Binder substitutions against a VanZ family protein

The target is a VanZ family protein from Fusobacteriaceae.

Target sequence: MKRETTGKIILIIVFITAFWFSSKPANESAGQSGKVLVKMKLITKEDAALKTKKYLILSRSIRKAAHFSLYFTAGIGAFLATGSLKKSILIVFVMGGIDEFHQYFVPGRGAQFTDVLIDTLGGTAGAAAVKLAIGKKINK

Starting minibinder: SSSESIRVILQFFFGPTLALLKAIKKIMGDDDDDDIEIIKEAFKILKKAFLAFFKSLRKALNEEDGDGDGDEEEEEEEEEELKSSFDEFFEKI

Predicted complex (target, then binder):
Amino acid sequence: MKRETTGKIILIIVFITAFWFSSKPANESAGQSGKVLVKMKLITKEDAALKTKKYLILSRSIRKAAHFSLYFTAGIGAFLATGSLKKSILIVFVMGGIDEFHQYFVPGRGAQFTDVLIDTLGGTAGAAAVKLAIGKKINK
Amino acid sequence: SSSESIRVILQFFFGPTLALLKAIKKIMGDDDDDDIEIIKEAFKILKKAFLAFFKSLRKALNEEDGDGDGDEEEEEEEEEELKSSFDEFFEKI
């Protein structure tokens, strides 16, 4: 299978996955991140049960980090598909914008431009990472 | 157990990515191992970012509590176990 086709498939799957997670109501997403935070020993079960300020801030932070990781994968796909950092950055920026627009219509979620920036940083890092990895393989 | 907790953490952050890479490997067949290895190499950068993020969160919380001595040793052991588990999680592809 061609590298370009691999990149396009990654982009499509990541977009569908991100859209799926963004379609879930905010209370479902918070429950999952709370369980992770307790497992990481960053909050107590009492913090999660009482929905303390610590729980709310950390819960949002790890959800953004997980979303960053998903867009990192999108950036890899974008670079494999295009061979260009510039095009890759544009693609992940547009994806993030679409995802944030969609979130406006999801109960308990809002659209924030800062989330688009975080997604774009993730995708830029992914595109750069795979570009470097290709460079290492060629120079061997 | 510690191993089970680490698996839950990794599944939360990287489960969809692992599932995607396995599906792509199945579609690609045996001829395209270079692309999988290039992708795995790129994820080493994400590993470093994830570990730095985790360390930053633990440091921020310890500074608020001021109760760090025993936590530092346990935290470093947990961090090393997480690093090893990350490598194992992605090398199975």
């Amino acid at each position: 299978m061609k590298r370009e086709t691999t990149g396009k498939i990654i982009l499509i799957i990541v977009f569908i996955t991100a859209f799926w997670f963004s379609s879930k109501p905010a209370n479902e997403s918070a429950g999952q991140s709370g369980k992770v935070l307790v497992k990481m020993k960053l909050i107590t079960k009492e913090d999660a049960a009482l929905k303390t300020k610590k729980y709310l801030i950390l819960s949002r932070s790890i959800r953004k980090a997980a979303h960053f990781s998903l867009y990192f994968t999108a950036g890899i796909g974008a670079f494999l598909a295009t061979g260009s950092l510039k095009k890759s950055i544009l693609i992940v920026f547009v994806m993030g914008g679409i995802d944030e627009f969609h979130q406006y219509f999801v109960p308990g979620r809002g659209a924030q431009f800062t989330d688009v920036l975080i997604d774009t940083l993730g995708g830029t890092a992914g595109a750069a990472a795979v570009k470097l990895a290709i460079g290492k393989k060629i120079n061997k | 157990s510690s191993s089970e907790s680490i698996r839950v953490i990794l599944q939360f952050f990287f489960g969809p990515t692992l599932a995607l890479l396995k599906a792509i490997k199945k579609i690609m067949g045996d001829d395209d191992d270079d692309d999988i290895e290039i992708i795995k190499e790129a994820f080493k950068i994400l590993k470093k970012a994830f570990l730095a993020f985790f360390k930053s969160l633990r440091k921020a919380l310890n500074e608020e509590d001021g109760d760090g001595d025993g936590d530092e040793e346990e935290e470093e052991e947990e961090e090393e176990e997480l690093k090893s588990s990350f490598d194992e999680f992605f090398e199975k592809i």

All structures and binding effects here are computed; none are measured.

Is the binder's F14R/L46M predicted to be deleterious to binding?

Result: Yes, severely. Binder F14, in the first helix, rests against target S69, while L46, in the second, meets target F68, S69 and F72. The variant cannot be placed reliably. Putting a charge near that aromatic patch may be costly, though methionine could also fit poorly.

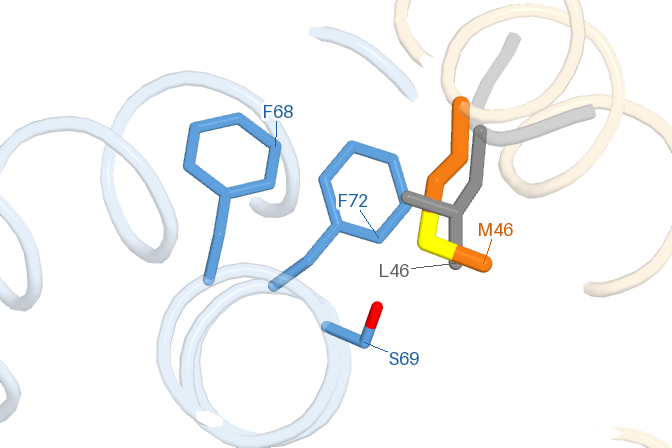
L46M beside target F68, S69 and F72, with the old side chain gray, the new one orange and target residues blue. Only one of the repeated predictions is pictured each time, with dashes for its possible hydrogen bonds; the description keeps to bonds found in a majority of the models.

I need a binder at least as good as the running best. Is I9H/F12L predicted to clear that bar?

Result: No, it falls short. Histidine at binder position 9 leaves target M40 for V36 and K39. Binder F12 spans target Q32, S33, V36, I62 and A66, whereas leucine only grazes V36, suggesting it is too small for this site.

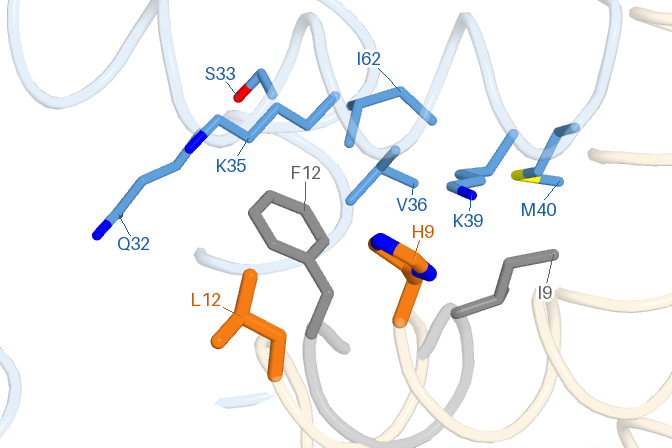
F12L and I9H near target S33, V36, K39, M40 and I62.

Is V8L/I39K expected to harm or help the complex?

Result: Harm it, greatly. Binder V8 lies against target K39, and binder I39 against target L80. No dependable arrangement emerges. Lysine is a plausible culprit, bringing charge to a hydrophobic contact, but it is not tested alone.

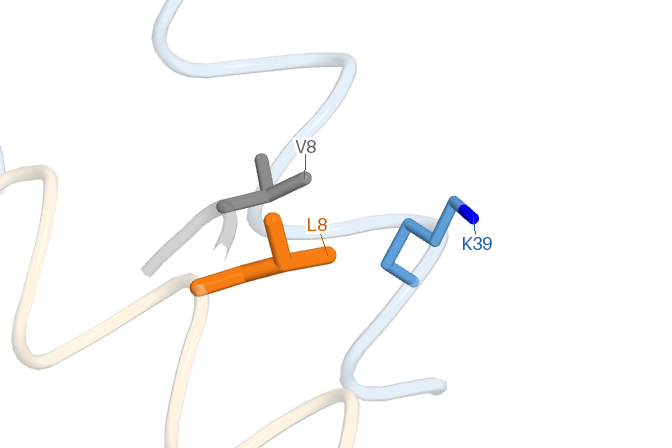
V8L beside target K39.

Does V8M/P16L show enhanced predicted affinity over the running best?

Result: No, sharply diminished. The binder shifts: its position 8 moves from target K39 to L42, and position 16 from target F21 to A66 and S69. Proline may shape the first helix in a way leucine cannot.

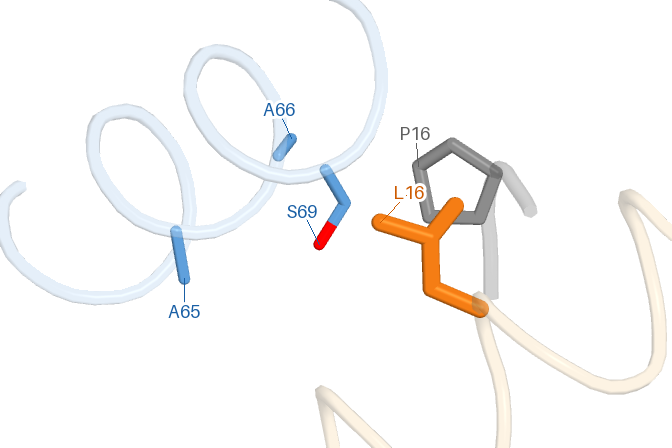
P16L near target A65, A66 and S69, with the old binder laid onto the new pose.

Is I9L/T17S predicted to be deleterious to binding?

Result: No, it is advantageous, and becomes the running best. Leucine keeps the hydrophobic contact with target M40, and serine keeps the hydroxyl suited to hydrogen bonding with target T73. Binder S5 gains a hydrogen bond to the backbone of target K39, so the pair may seat the first helix better.

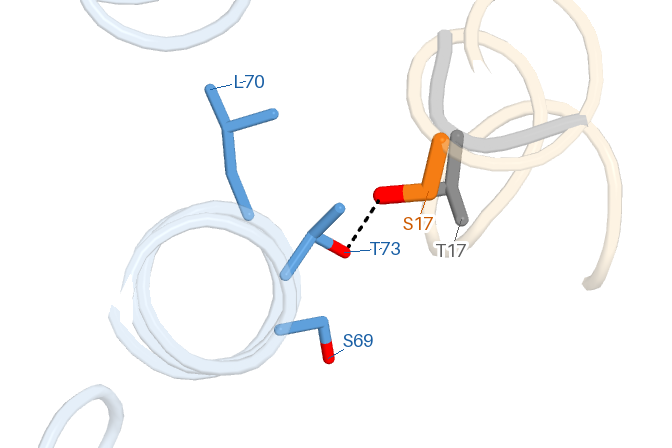
T17S near target S69, L70 and T73.

Is L20W/F53L expected to at least match the running best?

Result: No, it falls far short. Binder L20 nestles against target I10 and I13, and binder F53 against target I62 and A65. The variant finds no convincing placement; tryptophan may crowd one site, or leucine underfill the other.

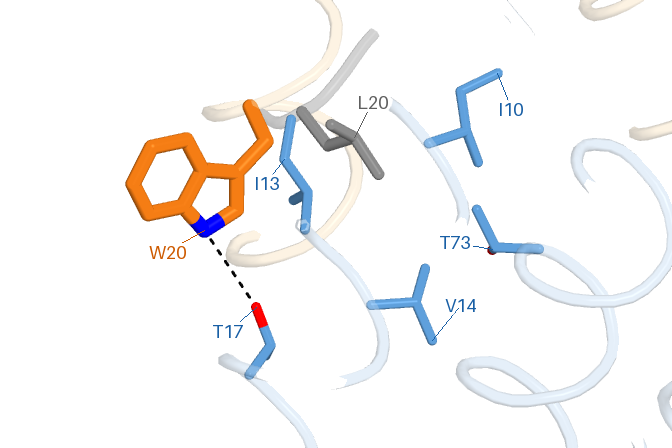
L20W near target I10, I13, V14, T17 and T73.

Is F12M/D34P modelled as harmful or helpful?

Result: Very harmful. Methionine at binder position 12 still reaches target S33, V36 and I62 but gives up R63 and A66. Proline, at the start of the second helix, cannot form aspartate's salt bridge with target K137. Either loss could matter.

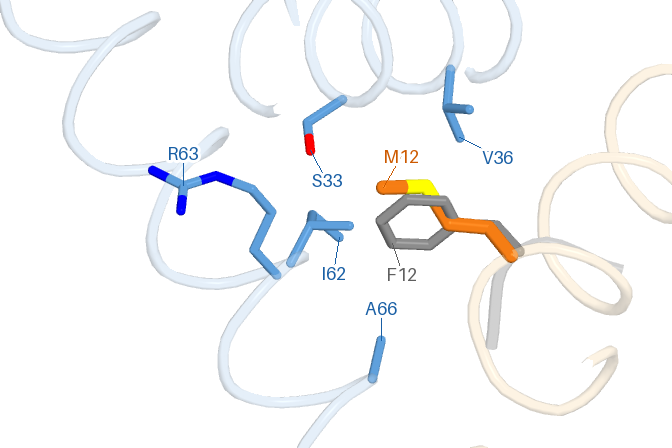
F12M near target S33, V36, I62, R63 and A66.

Does S2K/L20I show enhanced predicted affinity?

Result: Yes, and it is the new running best. Binder position 2 makes no lasting contact as serine or lysine. Position 20 trades target I10 for V14 while keeping I13, and binder I6 picks up target M40, although some packing on target A66 and T73 disappears. Isoleucine's branching may suit this aliphatic surface, but an indirect contribution from lysine remains possible.

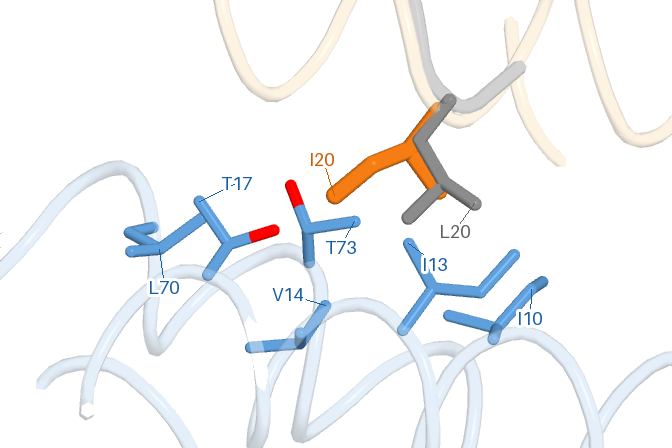
L20I near target I10, I13 and V14.

Is F12M/D34E predicted to be deleterious?

Result: Yes, strongly. Methionine again misses target R63 and A66. Glutamate preserves the negative charge, but pairs with target R3 instead of K137. Both F12M variants thus lose ring contacts and the K137 bridge together, leaving the blame unresolved.

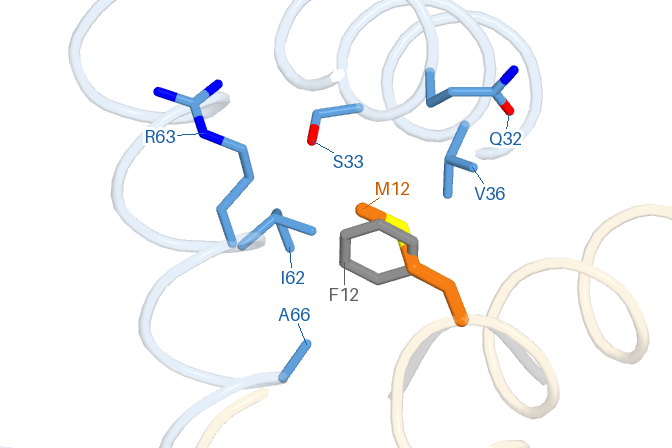
F12M near target S33, V36, I62, R63 and A66.

Is F13V/L46A expected to be at least as good as the running best?

Result: No, it is weaker. Valine keeps target A65 and hydrogen bonds through its backbone to target S69, but loses I62. Alanine retains target F72 while losing F68 and S69. Smaller side chains probably leave this hydrophobic surface underfilled.

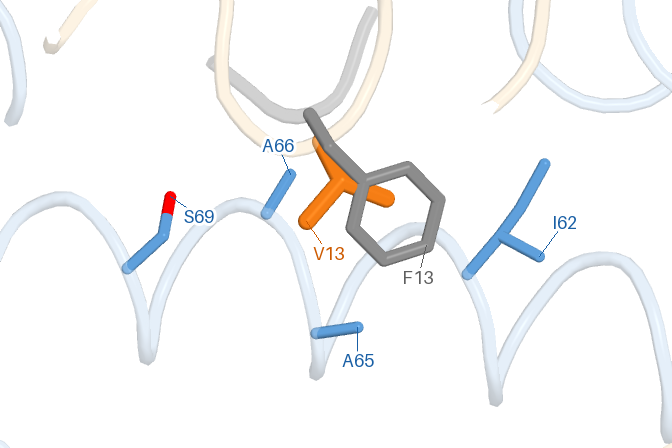
F13V near target I62, A65, A66 and S69.

Is F14A/A42L predicted to harm or help the complex?

Result: Harm it, badly. Binder A42 tucks against target I76, A129 and V130, where leucine may lack room, and F14A removes the ring beside target S69. As with F14R/L46M, no trustworthy complex results, consistent with a need for that ring.

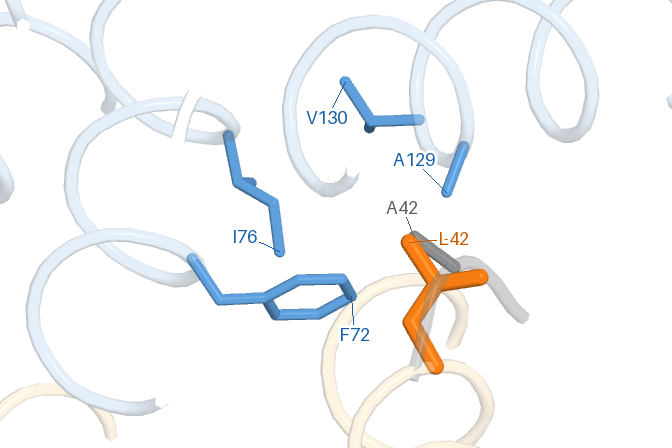
A42L near target F72, I76, A129 and V130.

Does I20L/D34P show enhanced modelled affinity?

Result: No, diminished. Leucine returns from target V14 to I10, and the packing on target A66 and T73 reappears, while proline lets go of target K137. This fits a preference for isoleucine, but the missing salt bridge could equally explain it.

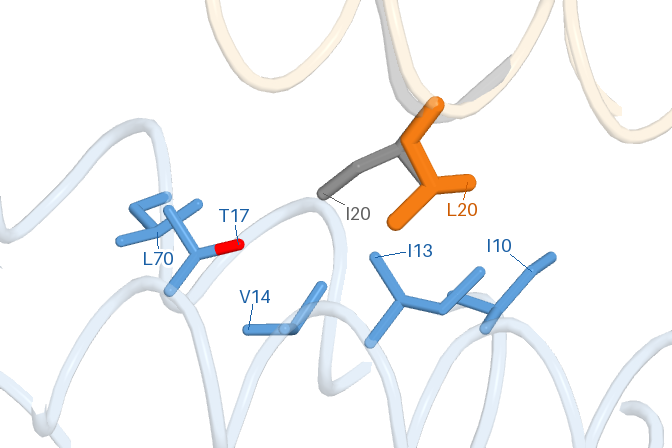
I20L near target I10, I13 and V14.

Is D35E/F54G predicted to be deleterious?

Result: Yes, very. Glutamate preserves the salt bridge with target R3. Glycine loses target M40, and binder F53 and L57 slip off target A65 and L42. Glycine is the likelier cause, since it removes a ring and tends to loosen helices.

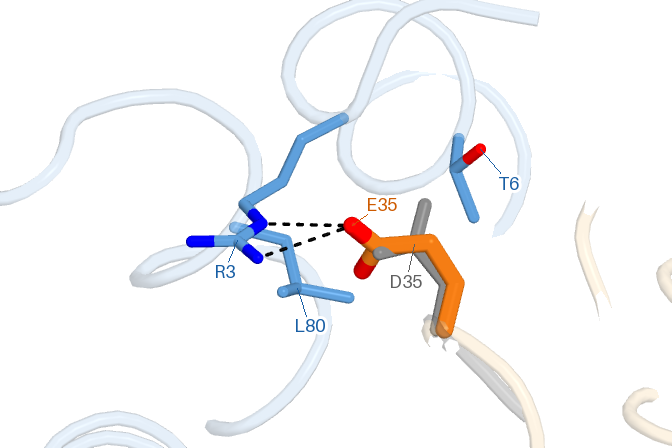
D35E near target R3, T6 and L80.

Is V8P/E41K predicted to match or surpass the running best?

Result: No, it misses by far. Proline touches target K39 and M40 but may distort the first helix, and binder S5 loses its hydrogen bond. Lysine forfeits the salt bridge with target K136, putting like charges near each other, and only brushes target A133.

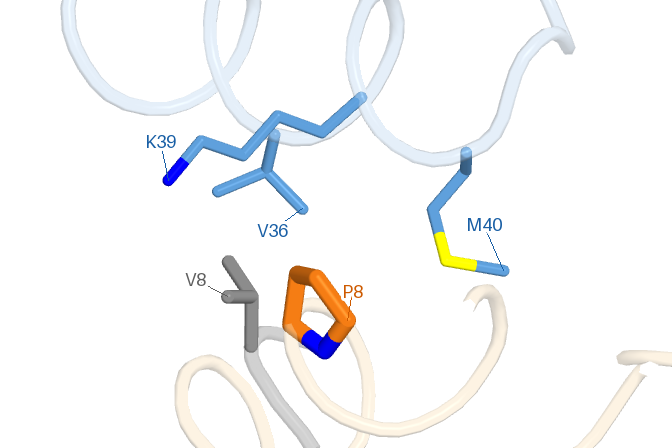
V8P near target V36, K39 and M40.

Is L9I/M28K expected to be harmful or helpful?

Result: Harmful. Isoleucine contacts target K39 and M40, and lysine adds hydrogen bonds to target T6 and the backbone of target M1. However, binder I6 leaves target M40, and binder S5 loses the hydrogen bond that arrived with I9L/T17S. Leucine may position this end of the helix better.

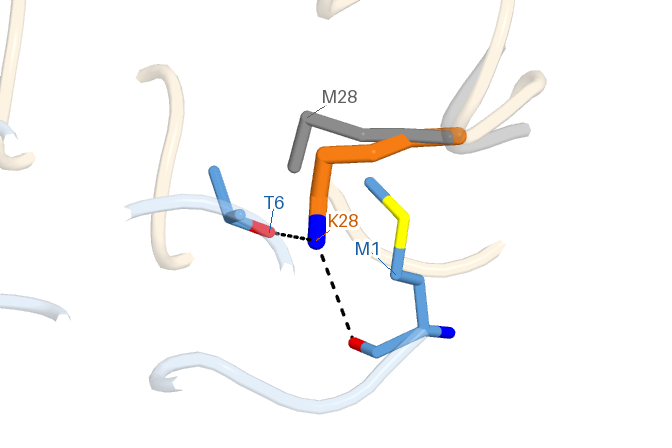
M28K beside target M1 and T6.

Does I39P/L57Y show enhanced predicted affinity?

Result: No, greatly diminished. Binder I39 and L57 cover target L80 and L42, respectively, and the variant has no reliable docking position. Proline may disrupt the second helix, or tyrosine prove too bulky.

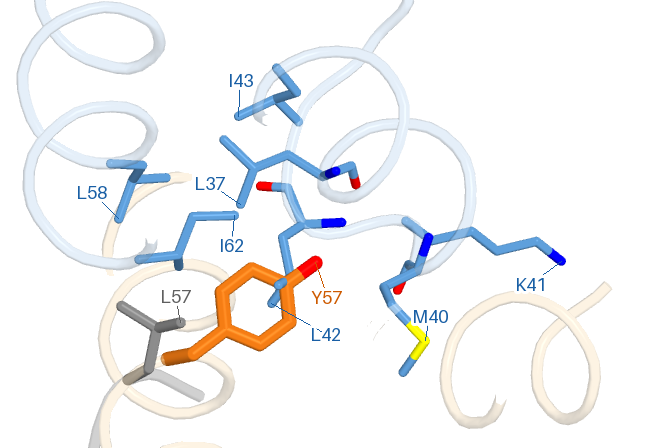
L57Y near target M40, L42, L58 and I62, with the variant laid onto the earlier design's pose.

Is F12E/F13I predicted to be deleterious?

Result: Yes, severely. Glutamate only skims the site binder F12 fills, and isoleucine keeps target A65 but loses I62. Binder L57 and R58 also lose their holds on target L42 and M40. A charge probably substitutes poorly for a ring on this largely nonpolar surface.

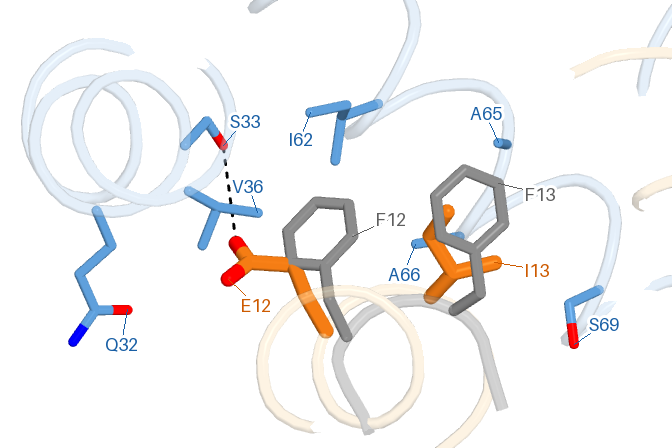
F12E and F13I near target S33, V36, I62, A65 and A66.

The best design carries S2K/I9L/T17S/L20I and is predicted to bind far better than the start.

Final sequence: SKSESIRVLLQFFFGPSLAILKAIKKIMGDDDDDDIEIIKEAFKILKKAFLAFFKSLRKALNEEDGDGDGDEEEEEEEEEELKSSFDEFFEKI

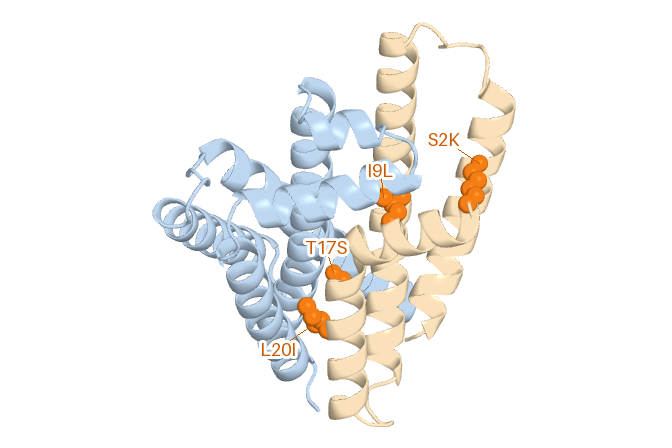
The final complex, with the target pale blue, the binder pale orange and side chains that differ from the start as orange spheres.

What does this target want? The predictions favor a broad hydrophobic face with polar anchors, though paired substitutions make each individual preference an inference. On the binder's first helix, they favor phenylalanines at 12, 13 and 14 against target V36, I62, A65 and S69, and proline at 16 beside target F21. They also favor leucine at 9 on target M40, a small hydroxyl at 17 for target T73, and isoleucine at 20 against target I13 and V14.

On the second helix, they favor a small residue at 42 and hydrophobic ones at 39, 46, 53, 54 and 57, with acids at 34, 35 and 41 facing target K137, R3 and K136. They argue against shrinking the aromatic side chains, enlarging those at 20 or 42, charging hydrophobic contacts, breaking salt bridges, and adding proline or glycine to the helices.